Our target is a DNA replication complex GINS family protein from an unclassified Vulcanisaeta, possibly just one domain of it.

Target sequence: MLEVLIKRGVASLLDEDKIGSEEILKRVWLENRAPSELRELPRDFYVRARLSMVGGDQRSVRIYAQQLRELAQLRLRKILTLLAVNPGIADSRDFLDKLTIEEEELVKSIAPIIREFLNAVVGLQ

Starting minibinder: SSKDRVKELASRIADKSDPENAKAIRAFFDSFVKKVESLGSSINNEIQALLLREVYDFLKPRVEPSLDDLVPELFSAVAQFLRDQ

Co-folded model of the target and the binder:
């Protein structure tokens, strides 16, 4: 995937694939204003965000990374809360379609652990 | 212009806000526009990011949920205004 994005952006599309600081702030705004609802992100959003830091000056990259971490942590809290309420959402296409690649891998790793815990609590195996 | 778009969106948010927030929003964006114009071509990527965050932090406690759909447009307009310098 990363190599495909690099090849696709090598000529003239690299700037088109980049994510500006204002896009991250828009996403942070929207996530904060709907605390019980997870907004959709493109599957490659974090990959494109990491690529957008390449070649940036140290101070700009530091600010950008802070904003990106803020977004990721807001979404992580929502994802974990939704999984805690119903780990069965890990099989929901509507839920999975809102996730980046990294977030989907996290959900697939954690959901079985949550199910085992809840089953153990109530004595179901 | 991008400056005019920023002023328009800020005014629409202020017009639908309570009087205290409306006054603060108008004052903030009047000052912000002047600050951006004063910086002019000195605005680099770091300064852009800091100015966008300043707008975010100002709006967060002052914008009512019913106005949330205007704020993404305002962020885009601010970003364009900064790029136009």
């Amino acid at each position: 995937m990363l190599e495909v994005l690099i090849k696709r952006g090598v000529a003239s599309l690299l700037d088109e694939d980049k994510i500006g600081s204002e896009e991250i702030l828009k996403r942070v705004w929207l996530e904060n204003r709907a605390p019980s609802e997870l907004r959709e992100l493109p599957r490659d959003f974090y990959v494109r965000a990491r690529l957008s830091m390449v070649g940036g000056d140290q101070r700009s990259v530091r600010i950008y990374a802070q904003q990106l971490r803020e977004l990721a942590q807001l979404r992580l809290r929502k994802i974990l809360t939704l999984l805690a309420v119903n780990p069965g959402i890990a099989d929901s296409r509507d839920f999975l379609d809102k996730l980046t690649i990294e977030e989907e891998e996290l959900v697939k790793s954690i959901a079985p652990i949550i199910r085992e815990f809840l089953n153990a609590v109530v004595g179901l195996q | 212009s991008s400056k005019d778009r920023v002023k328009e969106l800020a005014s629409r948010i202020a017009d639908k806000s309570d009087p205290e927030n409306a006054k603060a929003i108008r004052a903030f964006f009047d000052s912000f526009v002047k600050k951006v114009e004063s910086l002019g071509s000195s605005i680099n990527n770091e300064i852009q990011a800091l100015l966008l965050r300043e707008v975010y932090d100002f709006l967060k406690p002052r914008v009512e949920p019913s106005l949330d759909d205007l704020v993404p447009e305002l962020f885009s307009a601010v970003a364009q205004f900064l790029r136009d310098q």

Every structure and every change in binding here is a computer's prediction, not an experimental observation.

## Candidate 1: A49S+V63Y

The binder's Ala49 rests on target Ile63, while its loop residue Val63 touches target Trp29 and makes a backbone hydrogen bond to Arg33. Carrying A49S+V63Y, the binder is predicted to attach less firmly. Serine keeps alanine's contact. Tyrosine lies against Trp29 and Arg33 without the hydrogen bond, so perhaps it is too bulky here. We keep the starting design.

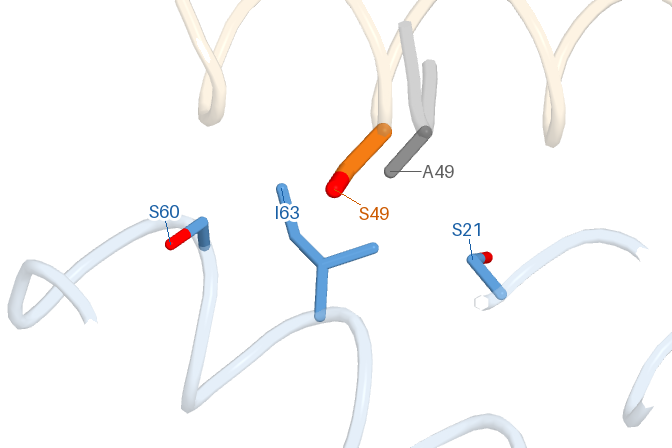
A49S near target Ser21, Ser60 and Ile63, with the old side chain gray, the new one orange and target residues blue. These views use one predicted model apiece and draw its polar contacts as dashes; the description keeps to bonds found in a majority of the models.

## Candidate 2: E46I+E64L

Binder Glu46, on helix 3, forms a salt bridge with target Arg59, close to the like-charged Asp57. Binder Glu64 only grazes target Arg33. For this variant, predicted binding deteriorates. Isoleucine touches target Arg59, Ser60 and Ile63 but cannot pair charges, a plausible cost, and binder Leu50 loses its contact. The new leucine remains peripheral.

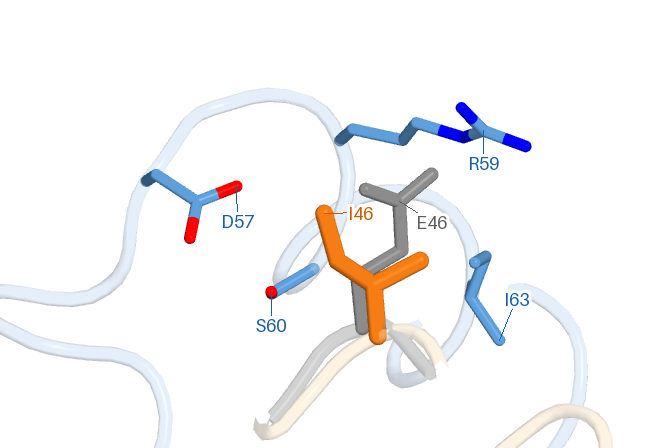
E46I beside target Asp57, Arg59, Ser60 and Ile63.

## Candidate 3: P72S+F75R

On the binder's helix 4, Pro72 meets target Leu30, and Phe75 lies against target Lys26 and Trp29. Once P72S+F75R is introduced, we expect a far weaker binder. No reliable bound arrangement emerges. Both replacements are polar, and arginine near Lys26 may add repulsion.

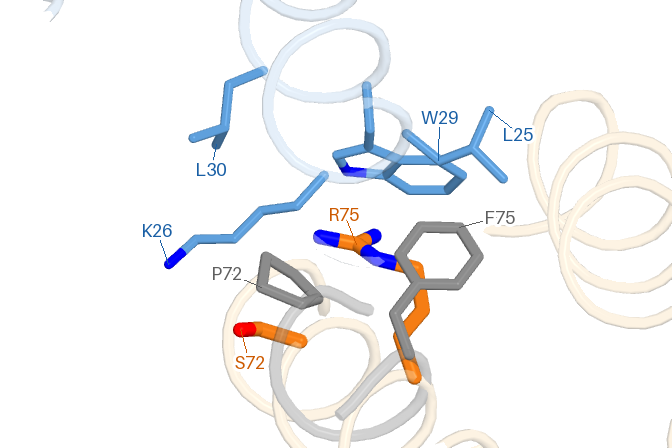
F75R and P72S with target Leu25, Lys26, Trp29 and Leu30.

## Candidate 4: N45G+K60R

Let's talk about N45G+K60R. Binder Asn45 brushes target Ser60, and binder Lys60 brushes target Trp29, Asn32 and Arg33. The pair leaves predicted binding about the same. The replacements hardly reach the target either, which probably explains it. Neither is kept.

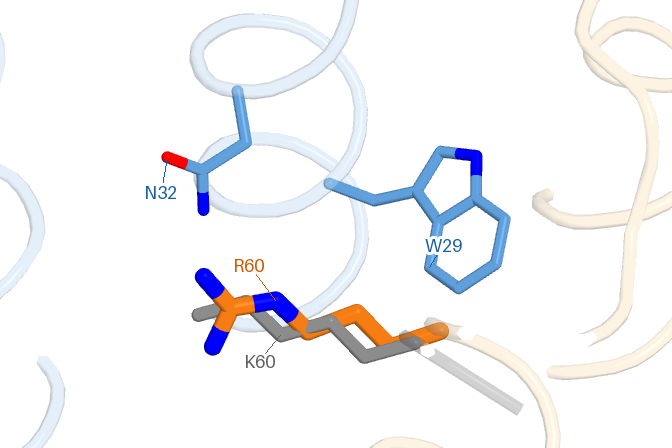
K60R near target Trp29 and Asn32.

## Candidate 5: Y56R+V71Y

Binder Tyr56, on helix 3, nestles against target Leu25, Val28 and Trp29 and hydrogen-bonds to Asn32. Binder Val71 also touches Trp29. After Y56R+V71Y, the binder likely binds much more loosely. Its placement becomes uncertain. Charge on a hydrophobic patch could be responsible, as could crowding at binder position 71.

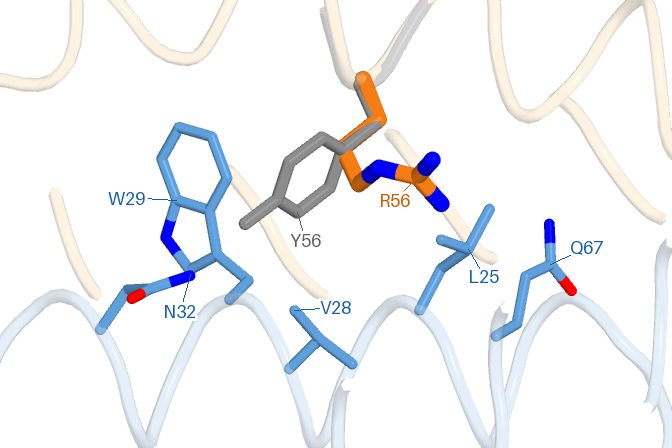
Y56R laid onto the earlier design's pose, with target Leu25, Val28, Trp29, Asn32 and Gln67.

## Candidate 6: L59Y+A79T

Binder Leu59 contacts target Trp29, and binder Ala79 contacts target Glu22. With both enlarged, the binder is predicted to attach less firmly. The replacements keep those partners, but binder Arg83 loses its salt bridge to Glu22. The nearby threonine may disturb it.

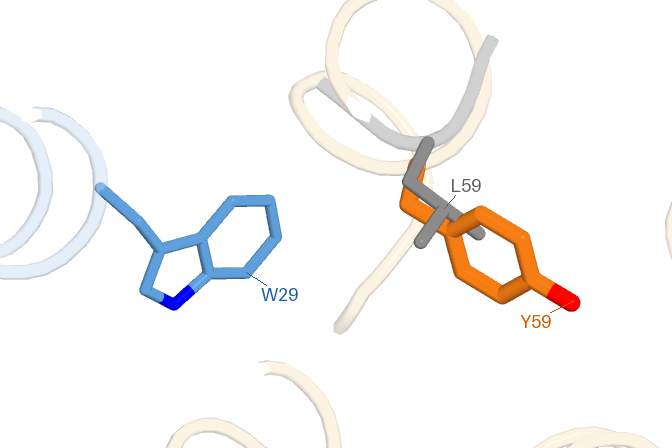
L59Y against target Trp29.

## Candidate 7: Y56Q+P72E

We return to binder Tyr56, on the target's patch around Trp29, and binder Pro72, on target Leu30. For the Y56Q+P72E variant, predicted binding deteriorates sharply. No trustworthy complex forms in the model, presumably because both hydrophobic contacts give way to polar side chains.

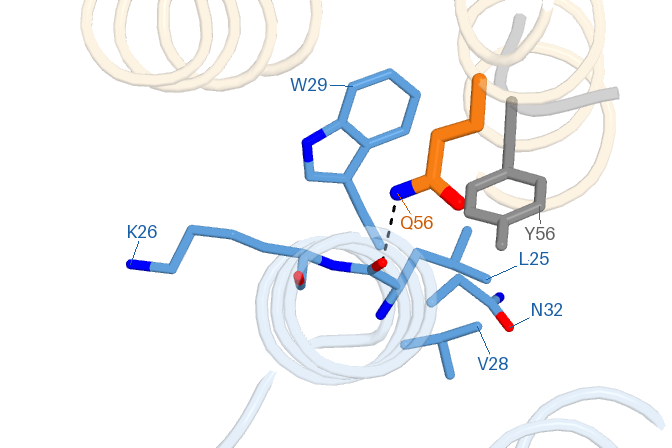
Y56Q with target Leu25, Lys26, Val28, Trp29 and Asn32.

## Candidate 8: L52A+Y56R

Binder Leu52 leans on target Glu22, a helical turn from where Tyr56 covers target Leu25, Val28 and Trp29. Once L52A+Y56R is introduced, the binder is expected to be far weaker. Again its position is unresolved. Losing the ring is the recurring suspect, though shortening the leucine may contribute.

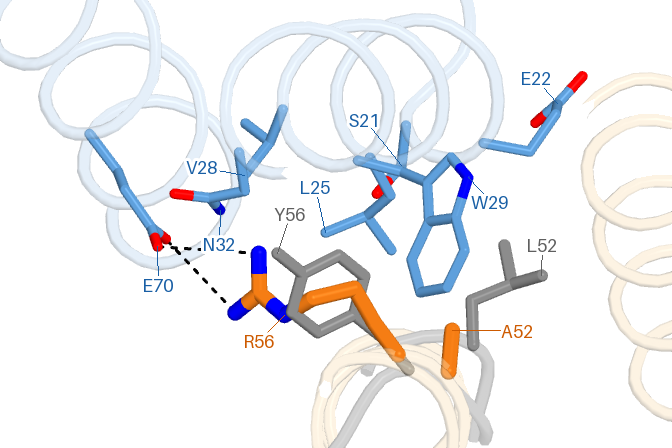
Y56R and L52A with target Ser21, Glu22, Leu25, Val28, Trp29, Asn32 and Glu70.

## Candidate 9: Q48E+V63A

Consider Q48E+V63A. Binder Gln48 has no lasting target contact, while binder Val63 touches target Trp29 and bonds to Arg33 through its backbone. The pair helps predicted binding. Alanine preserves both interactions, and binder Pro72 now reaches Trp29. The glutamate sits near the like-charged target Glu22, so the contacts don't readily explain the gain. This becomes the best design so far, and we build on it.

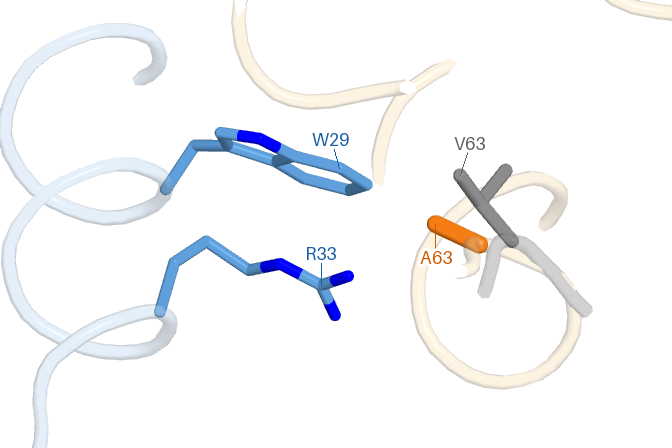
V63A beside target Trp29 and Arg33.

## Candidate 10: E46D+L50E

In that design, binder Glu46 lies against target Arg59 and Ser60, near Asp57, and binder Leu50 touches target Ile63. After E46D+L50E, binding is likely much looser. The shorter aspartate loses Arg59 but stays near Asp57. The new glutamate pairs with Arg59, yet puts charge against Ile63, which may outweigh that bridge.

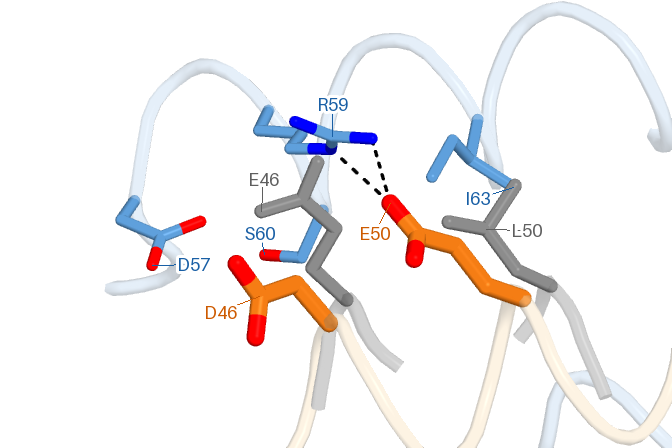
E46D and L50E with target Asp57, Arg59, Ser60 and Ile63.

## Candidate 11: A63G+D68S

Binder Ala63 contacts target Trp29 and Arg33, and binder Asp68 forms a salt bridge with that arginine. Carrying A63G+D68S, the binder should attach far less firmly, by prediction. Both replacements merely skim the target. The salt bridge and the loop's backbone hydrogen bonds to Arg33 vanish, probably freeing this end of the interface.

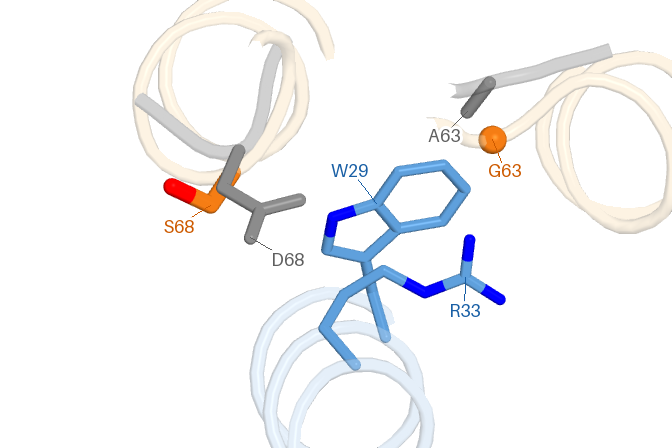
D68S and A63G near target Trp29 and Arg33.

## Candidate 12: L52T+A63D

Binder Leu52 rests on target Glu22, and binder Ala63 on target Trp29, its backbone bonded to Arg33. For this variant, binding probably deteriorates. Threonine touches Glu22 and Leu25, while aspartate trades the backbone bond for a salt bridge to Arg33. The cost may lie in burying polar groups.

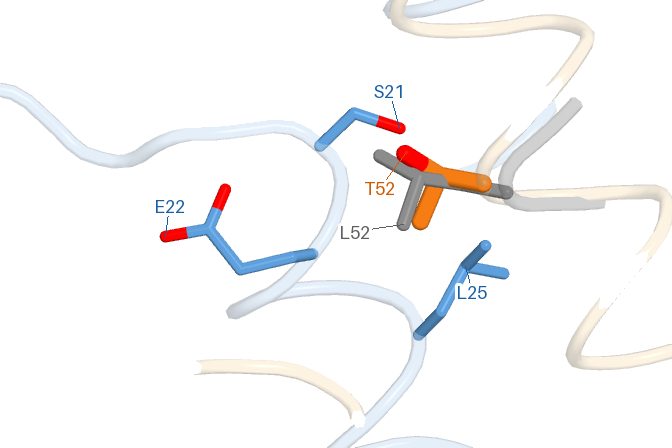
L52T with target Ser21, Glu22 and Leu25.

## Candidate 13: Y56R+D68L

Here we change binder Tyr56, on the target's hydrophobic patch, and Asp68, the partner of target Arg33. Once Y56R+D68L is introduced, we predict a much weaker binder. No convincing placement is found, plausibly because ring packing and charge pairing go together.

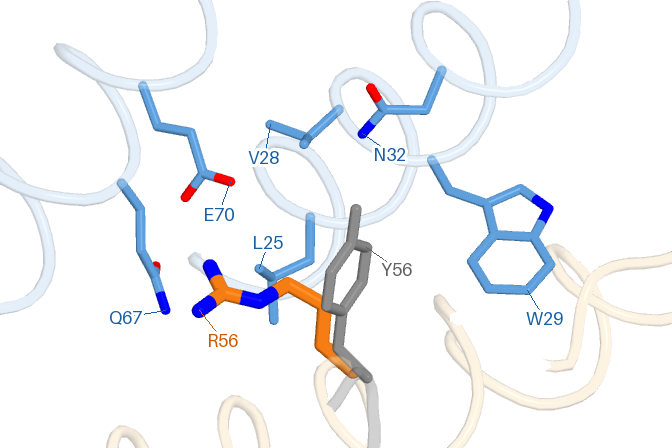
Y56R laid onto the earlier design's pose, with target Leu25, Val28, Trp29, Asn32, Gln67 and Glu70.

## Candidate 14: K60M+P72L

Let's talk about K60M+P72L. Binder Lys60 scarcely reaches target Trp29, and binder Pro72 now sits against target Lys26 and Trp29. The pair helps binding in the model. Methionine settles onto Trp29 and Arg33, leucine adds target Leu30, and binder Asp68 gains a hydrogen bond to Trp29. Fuller hydrophobic cover around the tryptophan is the likely reason. Both mutations join the best design so far.

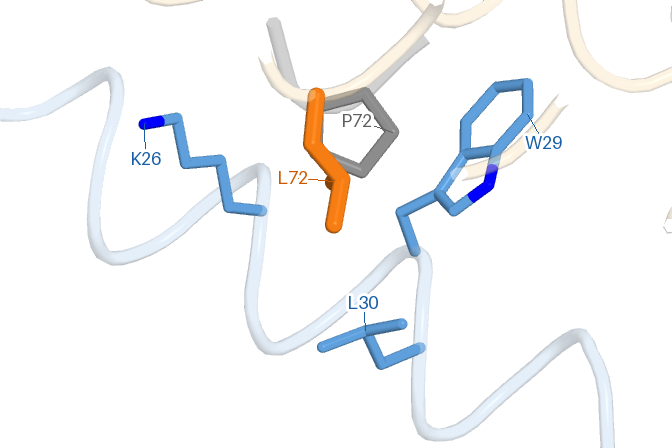
P72L against target Lys26, Trp29 and Leu30.

## Candidate 15: Y56F+V71N

Binder Tyr56 and Val71 both flank target Trp29, with the tyrosine also hydrogen-bonded to Asn32. After Y56F+V71N, the binder likely binds about as before. Phenylalanine loses that bond but still covers target Leu25, Val28 and Trp29, and asparagine still touches Trp29. The ring seems to matter more than its hydroxyl. We keep neither mutation.

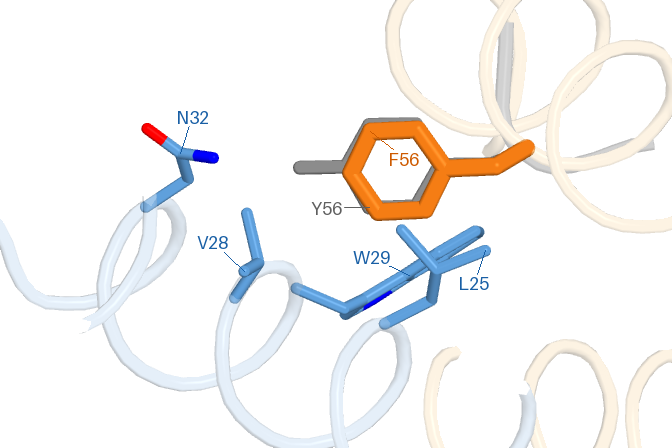
Y56F with target Leu25, Val28, Trp29 and Asn32.

## Candidate 16: L72F+F75N

Binder Leu72 and Phe75 share target Lys26 and Trp29, and the leucine also reaches Leu30. Carrying L72F+F75N, the binder is expected to attach much less firmly. The new phenylalanine keeps leucine's partners, but asparagine makes no stable contact, and binder Ser76 loses its hydrogen bond to Lys26. That suggests a ring at 72 cannot replace the one at 75.

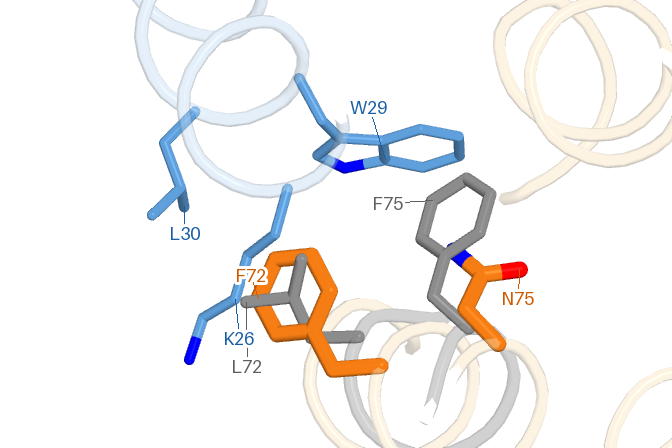
L72F and F75N with target Lys26, Trp29 and Leu30.

## Candidate 17: R53W+P65W

Binder Arg53 forms a salt bridge with target Glu70, and binder Pro65 touches target Arg33. For the double tryptophan variant, predicted binding deteriorates. The first ring meets target Leu25 and Gln67, the second Arg33 and Pro35. Apparently this bulk does not make up for the polar interaction or proline rigidity it replaces.

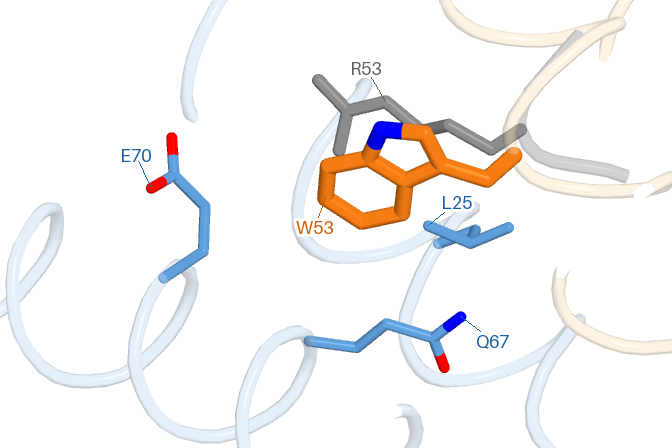
R53W near target Leu25, Gln67 and Glu70.

## Candidate 18: A49D+R53Q

Binder Ala49 now only grazes target Ser21, Ile63 and Gln67, while binder Arg53 pairs with target Glu70. Once A49D+R53Q is introduced, we predict a tighter binder. Aspartate lies against Ser21 and Ile63 and makes a backbone hydrogen bond with Gln67, to which the glutamine also bonds. Binder Glu46 gains a salt bridge to target Arg62. This network plausibly outweighs the lost Glu70 pairing, and we keep both mutations.

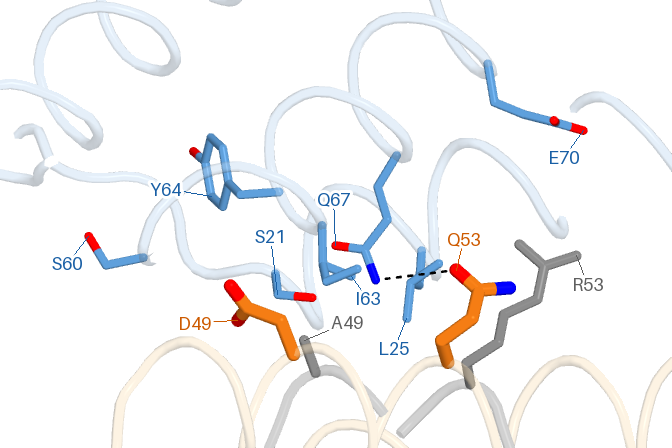
A49D and R53Q with target Ser21, Leu25, Ser60, Ile63, Tyr64, Gln67 and Glu70.

## What this target wants

The best design overall carries Q48E+A49D+R53Q+K60M+V63A+P72L. Its modelled interface is confident, and it is predicted to bind far better than the start.

Final sequence: SSKDRVKELASRIADKSDPENAKAIRAFFDSFVKKVESLGSSINNEIEDLLLQEVYDFLMPRAEPSLDDLVLELFSAVAQFLRDQ

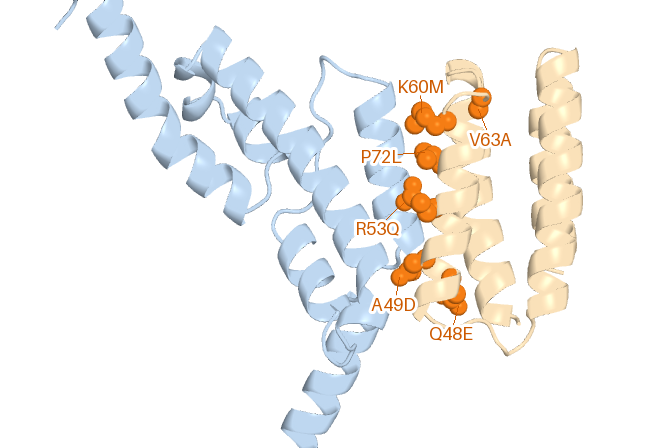
The whole final complex, with the target pale blue, the binder pale orange and side chains that differ from the start as orange spheres.

Because mutations come in pairs, single-position lessons are inferences. Above all, the predictions favor a hydrophobic collar around target Trp29. On the binder, that means aromatic rings at 56 and 75, leucine at 59 and 72, methionine at 60, and a small alanine at 63 whose backbone can bond to target Arg33.

Around that collar, they favor matched polar partners: binder Asp68 for target Arg33, Glu46 for target Arg59 and Arg62, Ser76 for target Lys26, and Arg83 for target Glu22. Binder Asp49 and Gln53 engage target Gln67, with leucines at 50 and 52 packing alongside.

They disfavor polar replacements at binder positions 56, 72 and 75, though 71 tolerates asparagine. They also argue against removing the acid at 68, shortening or removing the one at 46, and adding large rings at 53, 59, 63 or 65. A new salt bridge seems a poor trade when it puts charge where hydrophobic packing was.